# Designing a minibinder for YtxJ

The target is the bacillithiol system redox-active protein YtxJ from Paenisporosarcina cavernae.

Target sequence: MTYMHTITTTEQWEQAKEHSRSEAVFVMKTSNTCPISLRAEIEYKQFETNVPKYNLVVQHARDISNLIAEELDVRHESPQVFLLKDGECIWQETHSAITRKTLQEAAENFA

Starting binder: HLSEEERKQIYAQIGFAIFRAVVDNLDDPEIIRRGTELMDRLSEEYAEEFGGPPFVEDEEFDEEAAEEWDPVERLLRYMRWVLRKLLKQL

The predicted pose of the binder on its target:
Amino acid sequence: MTYMHTITTTEQWEQAKEHSRSEAVFVMKTSNTCPISLRAEIEYKQFETNVPKYNLVVQHARDISNLIAEELDVRHESPQVFLLKDGECIWQETHSAITRKTLQEAAENFA
Amino acid sequence: HLSEEERKQIYAQIGFAIFRAVVDNLDDPEIIRRGTELMDRLSEEYAEEFGGPPFVEDEEFDEEAAEEWDPVERLLRYMRWVLRKLLKQL
């Protein structure tokens, strides 16, 4: 499995945005109380890629989840994954459409 | 003494704990195997106690039928289905 960076603080979110200035990065929002989110988490964890992967658990980082939606001007969803480049959301997917196939396509098309 | 609803919720809590443990340890095939065995037993016990439909080996998750199940049975069967798919990928 590839490394995942967990975001739990505003500083870590800023670090992910700064990282995105160098290369596109994935950021995934998950919920630990929803089976659809847990399935999407499995897909994300098992997705092998050279693109850096970040995650946050909404229940543990609600303020940051809200901040992300505001800063990127994207509607909050859970589960939700997006590609971040230069601090902007350049691609996103939600719910059951989050699969290793759709993640691979995003990495190939936008990263 | 626990109400029927409270007993159902305990099954859901145990199921989530098993599922969470597997998801946190996807690089360990033994945890996937053991977690799937535990989820199978939990789901079968729930169906026996609360009158759910029988289990079929290698069944797919039927979302239309699931709309008619009680919420805990639907949750347990969904998690069981996901774990069994993980196990098959080993």

All structures and outcomes here are computed rather than measured, and real binding may differ.

## Helix 1 and other parts of the binder

The binder's Arg20, in helix 1, forms a salt bridge with the target's Glu41, close to its like-charged Lys45. Suppose R20E were present. Would the design be predicted to bind more poorly?

Yes, and it can no longer be placed reliably on the target. Reversing the charge probably turns attraction to Glu41 into repulsion. The starting design remains the current lead.

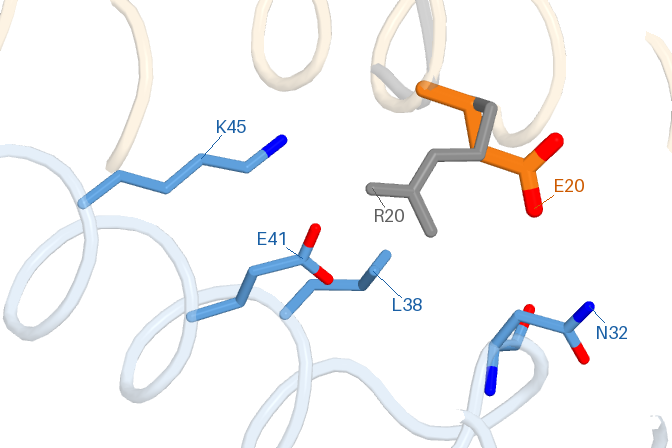
R20E overlaid on the earlier pose near the target's Asn32, Leu38, Glu41 and Lys45, with the old side chain gray, the new one orange and target residues blue. These views use one predicted model apiece and draw its polar contacts as dashes; only those that persist from model to model count as bonds in the text.

The binder's Glu45, in helix 2, makes no lasting contact with the target. Does E45S make the modelled association less stable?

No, stability is about the same. Serine makes no contact either, which likely explains the indifference. The change is not kept.

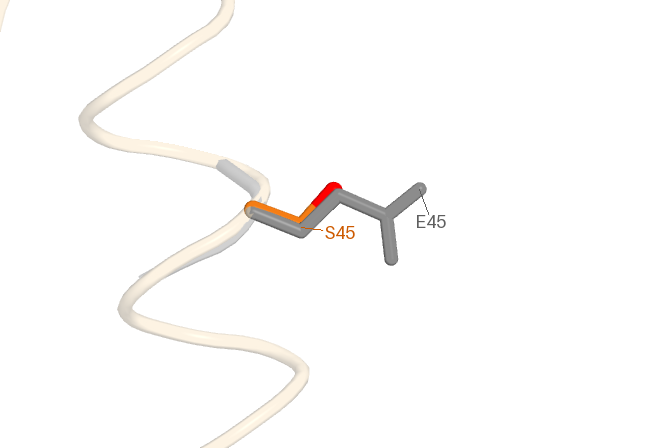
E45S, with no target residue near enough to draw.

The binder's Pro53 lies in a loop, free of the target, while its Leu75, in helix 4, rests against the target's Pro35. Would P53E with L75D help or hurt the predicted interaction?

They hurt, leaving the binding position uncertain. Losing proline may loosen the loop, but this round cannot separate the two changes.

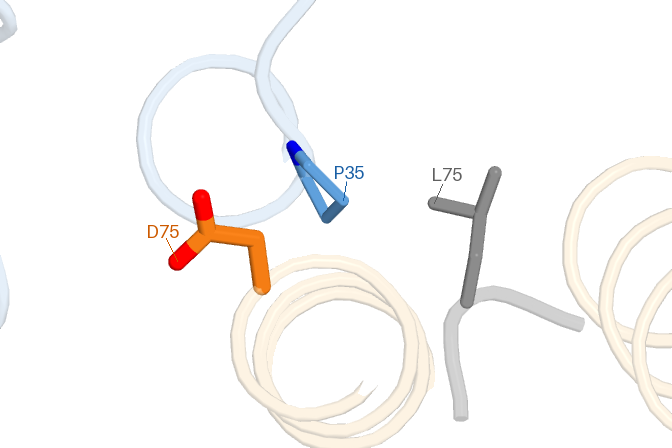
L75D overlaid on the earlier pose, beside the target's Pro35.

The binder's Val23, in helix 1, touches the target's Glu41 and Ile42 and has a backbone hydrogen bond to Lys45. Its Gln89, in helix 4, only grazes the target's Gln46 and Arg100. Does V23L with Q89M improve predicted binding?

No, binding gets worse, and no dependable complex emerges. Leucine may crowd a spot that suits valine, though either change could be responsible.

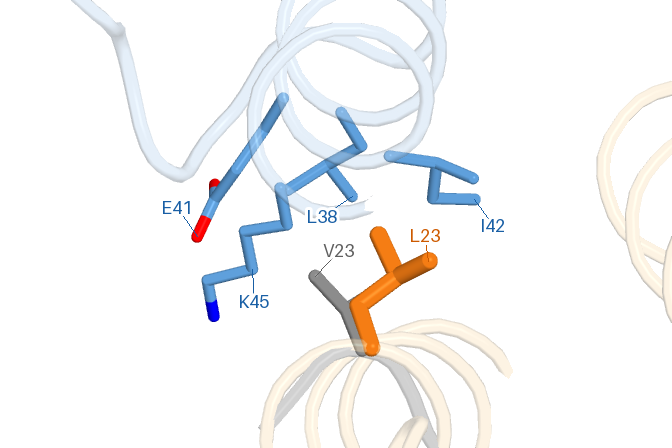
V23L overlaid on the earlier pose, by the target's Leu38, Glu41, Ile42 and Lys45.

The binder's Arg20 pairs with the target's Glu41, and its Leu26, in the loop after helix 1, lies against the target's Ile42 and Lys45. What do R20W and L26F together do to predicted binding?

They impair it, and the placement becomes unreliable. Tryptophan cannot form the salt bridge and both rings add bulk, but their separate effects are unknown.

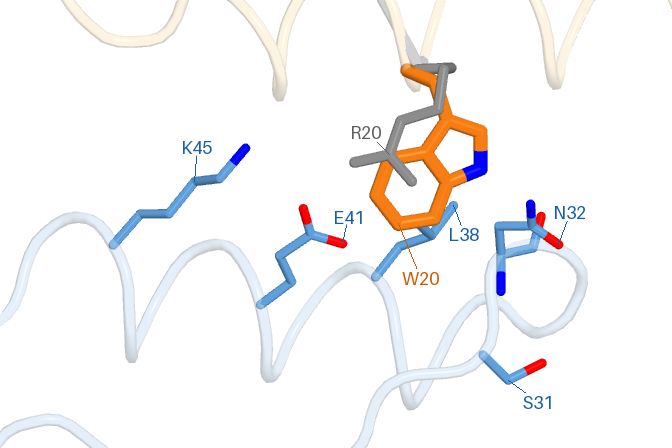
R20W overlaid on the earlier pose, near the target's Ser31, Asn32, Leu38, Glu41 and Lys45.

The binder's Glu68, in helix 3, has no regular partner on the target. Suppose E68H were present. Would we expect a poorer binder?

No, one about as good as before. Histidine also stays clear of the target, so the interface presumably feels little difference. The starting design is still the current lead.

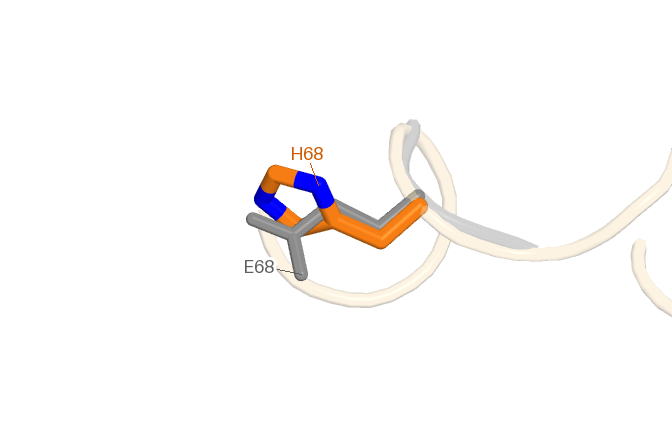
E68H, with the old binder overlaid on the new pose and no target residue close enough to show.

## The nonpolar patch from Pro35 to Ile42

The binder's Phe19, in helix 1, presses against the target's Leu38 and Ile42. Does F19M make the predicted association less stable?

No, it becomes far more stable, and this design is now the current lead. Met19 touches only Leu38. Elsewhere, the binder's Val23 gains side-chain contact with the target's Lys45 and its Tyr78 reaches Ile36, while its Leu75 eases away from Pro35. A slimmer, flexible side chain may let the surrounding surfaces settle together better than the rigid ring does.

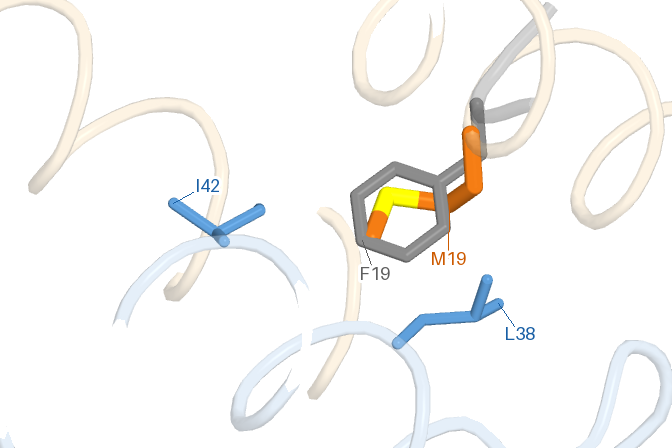
F19M beside the target's Leu38 and Ile42.

In the current lead's helix 4, Met79 touches the target's Pro35 and Lys85 sits near the target's like-charged Arg39. Would M79S with K85Q help or hurt the modelled interaction?

They hurt. Neither new residue holds a contact, although the binder's Leu75 returns to Pro35. Losing methionine's nonpolar surface may outweigh any relief from repulsion, but neither change is tested alone.

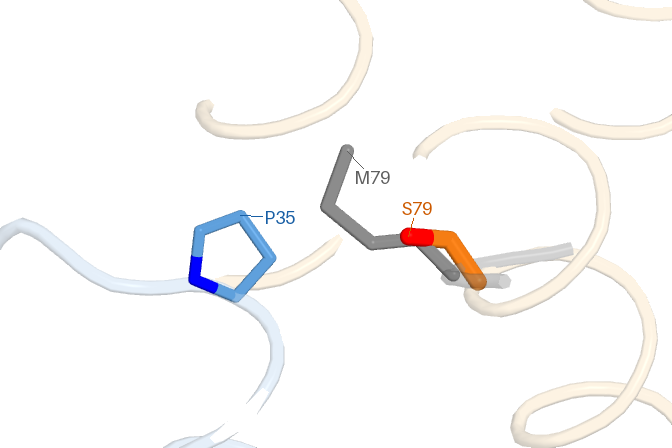
M79S near the target's Pro35.

The binder's Phe16, in helix 1, covers the target's Thr33, Cys34, Pro35 and Leu38. Does F16T improve predicted binding?

No, it makes binding far worse. Threonine keeps none of those contacts. The binder's Tyr78 also loses the target's Arg39, though Leu75 regains Pro35. A short, polar side chain probably cannot span the surface that the ring covers.

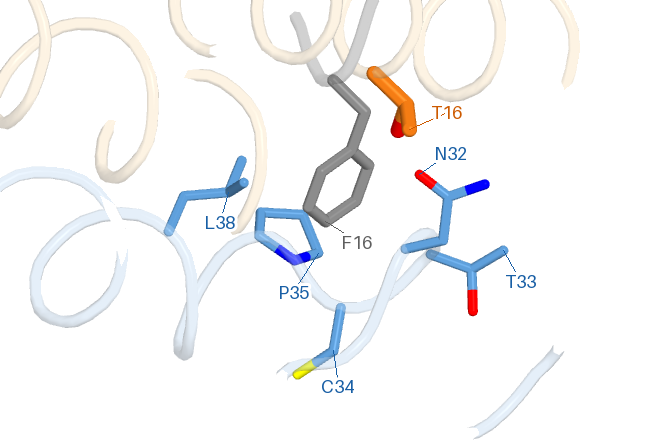
F16T with the target's Asn32, Thr33, Cys34, Pro35 and Leu38.

## The loop after helix 1

In the current lead, Leu26 nestles against the target's Met1, Ile42 and Lys45. What does L26K do to predicted binding?

It impairs binding severely, leaving no trustworthy arrangement of the two proteins. Lysine probably suits the nonpolar Met1 and Ile42 poorly, and it brings a positive charge toward Lys45.

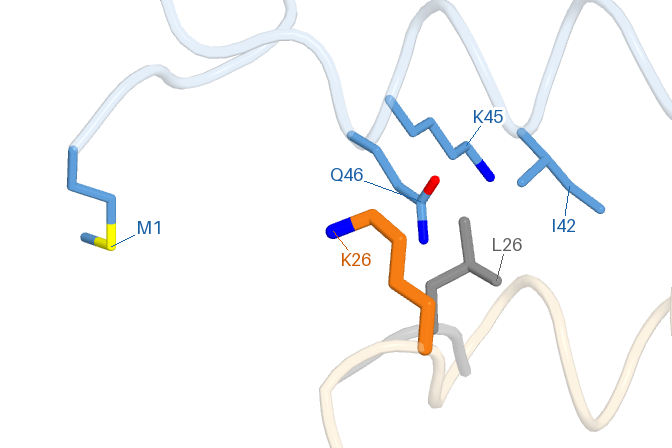
L26K near the target's Met1, Ile42, Lys45 and Gln46.

Suppose L26G instead removed the side chain touching those same target residues. Would the design be predicted to bind more poorly?

Yes, far more poorly, again with an uncertain placement. Glycine adds no charge, so the loss of leucine's nonpolar contact is the likeliest cause common to both rounds. The F19M design remains the current lead.

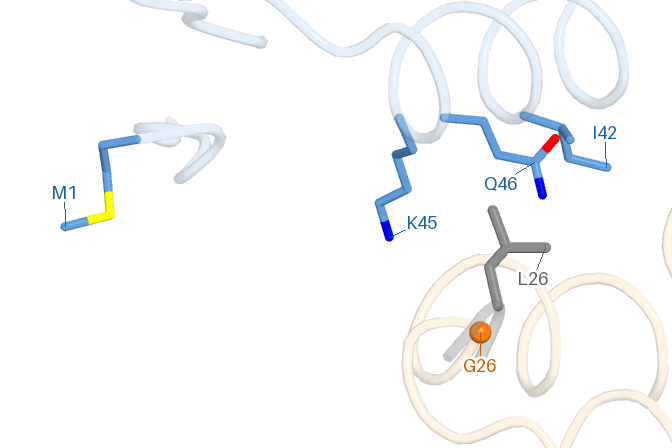
L26G near the target's Met1, Ile42, Lys45 and Gln46.

## Helices 1 and 4 from Asn32 to Lys45

The binder's Ala21, in helix 1, has no lasting target contact, and its Leu75 now just brushes the target's Pro35. Does A21K with L75D make the computed association less stable?

No, it becomes more stable, and both changes join F19M in the current lead. Lys21 stays off the target, while Asp75 lies against Pro35. These contacts do not explain the gain, and neither change can take sole credit. L75D fared worse alongside P53E, before F19M was present, so the surrounding sequence seems to matter.

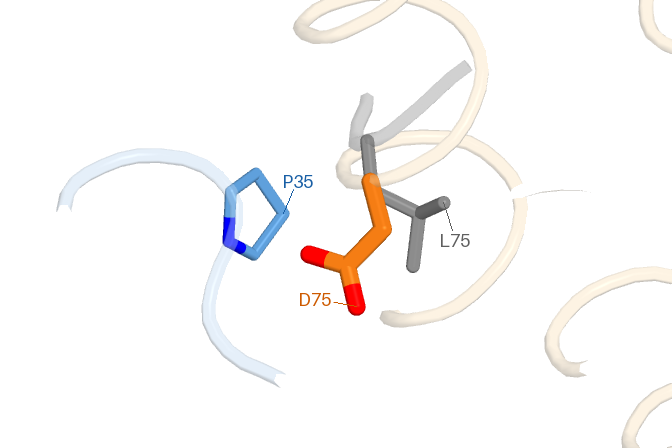
L75D beside the target's Pro35.

The binder's Val82, in helix 4, leans on the target's Arg39. Would V82A help or hurt the predicted interaction?

It hurts. Alanine still touches Arg39, but probably covers less of the arginine's hydrocarbon stem.

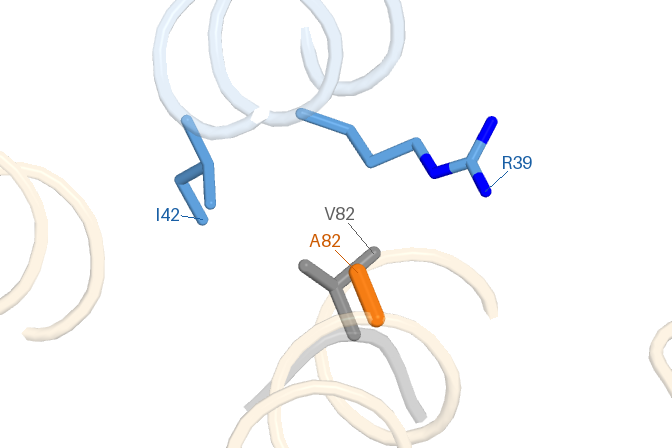
V82A with the target's Arg39 and Ile42.

The binder's Asp75 sits against the target's Pro35. Does D75F improve modelled binding?

No, it makes binding worse. Phenylalanine keeps the Pro35 contact and the binder's Met79 gains the target's Leu38, but Tyr78 loses Ile36. The large ring may nudge helix 4 into a less favorable fit.

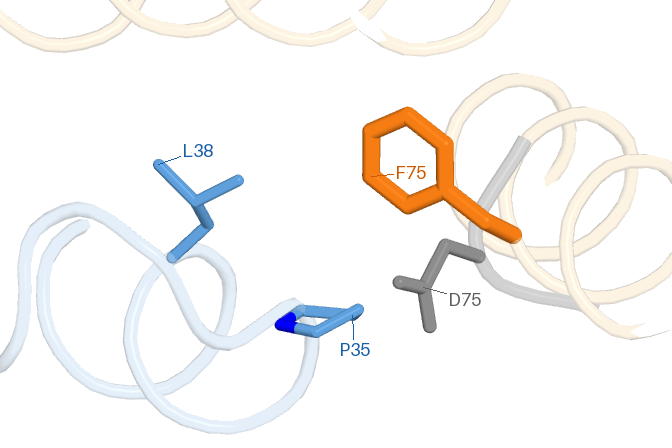
D75F with the target's Pro35 and Leu38.

In the current lead, Arg20 hydrogen-bonds to the target's Asn32 and forms its salt bridge with Glu41, still near Lys45. What does R20Q do to predicted binding?

It impairs binding. Glutamine only skims the target's Asn32 and Leu38, and both polar links are gone. Every design that replaces Arg20 fares worse, which suggests that its reach and charge outweigh any repulsion from Lys45.

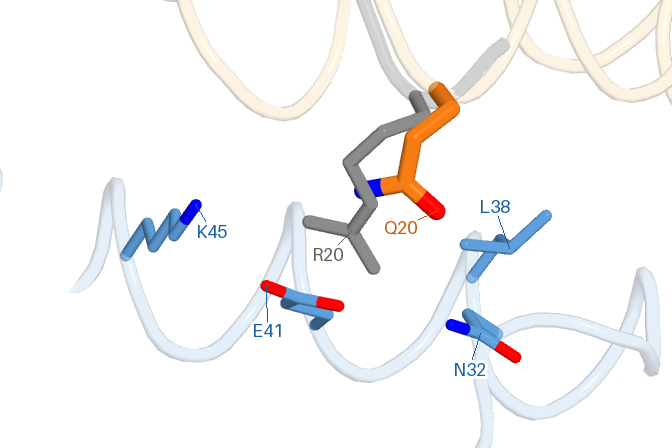
R20Q near the target's Asn32, Leu38, Glu41 and Lys45.

The binder's Tyr78, in helix 4, lies across the target's Pro35, Ile36 and Arg39. Suppose Y78W were present. Would we expect a poorer binder?

Yes, a far poorer one. Tryptophan still touches Pro35 and Arg39 and adds a hydrogen bond to the Pro35 backbone. However, it loses Ile36, and the binder's Met79 loses Pro35. The larger ring system likely disturbs a close fit, at a cost that the new bond does not repay.

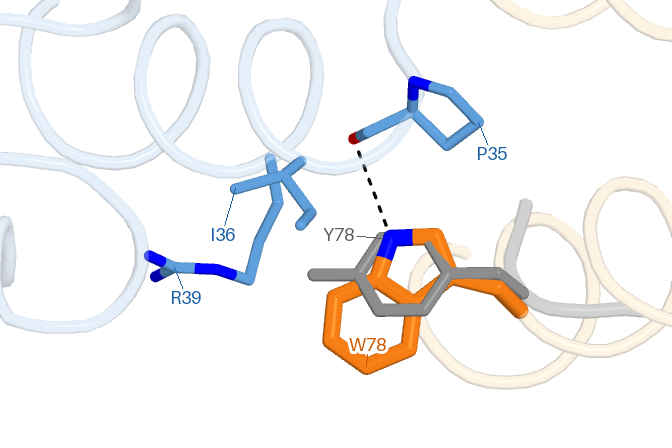
Y78W with the target's Pro35, Ile36 and Arg39.

## The interface as a whole

The best design carries F19M, A21K and L75D. It is predicted to bind far better than the starting design, and its interface is modelled with confidence.

Final binder: HLSEEERKQIYAQIGFAIMRKVVDNLDDPEIIRRGTELMDRLSEEYAEEFGGPPFVEDEEFDEEAAEEWDPVERDLRYMRWVLRKLLKQL

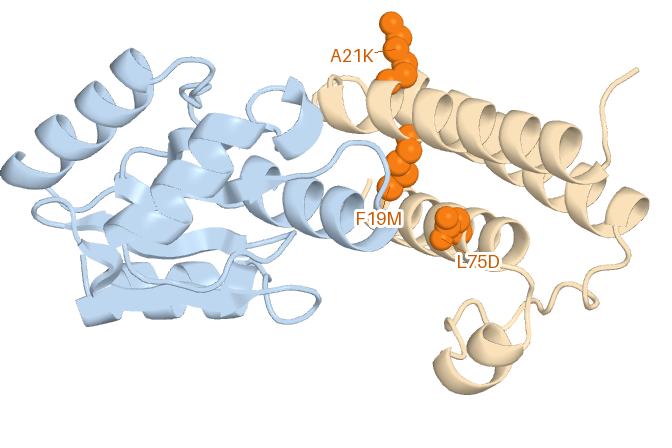
The final complex, with the target pale blue, the binder pale orange and side chains that differ from the start shown as orange spheres.

The predictions favor well-fitted cover of the target's surface from Thr33 to Ile42. On the binder, that means a broad nonpolar ring at 16, flexible methionine rather than phenylalanine at 19, and leucine at 26 against the target's Ile42 and Lys45. In helix 4, they favor tyrosine over tryptophan at 78, valine over alanine at 82 and, with Lys21 present, aspartate over phenylalanine at 75. Val23 and Met79 also look worth keeping, though each is changed only as part of a pair.

Among polar contacts, the predictions favor arginine at binder position 20, reaching the target's Glu41 and Asn32. The binder's Asp24 pairs with the target's Lys45 and its Leu86 touches Ile42, but neither is tested. The changes at binder positions 45 and 68 make little difference.

The models argue against shrinking side chains at 16, 26 or 82, putting lysine at 26, removing the positive charge at 20, and crowding the target's Pro35 with larger rings at 75 or 78.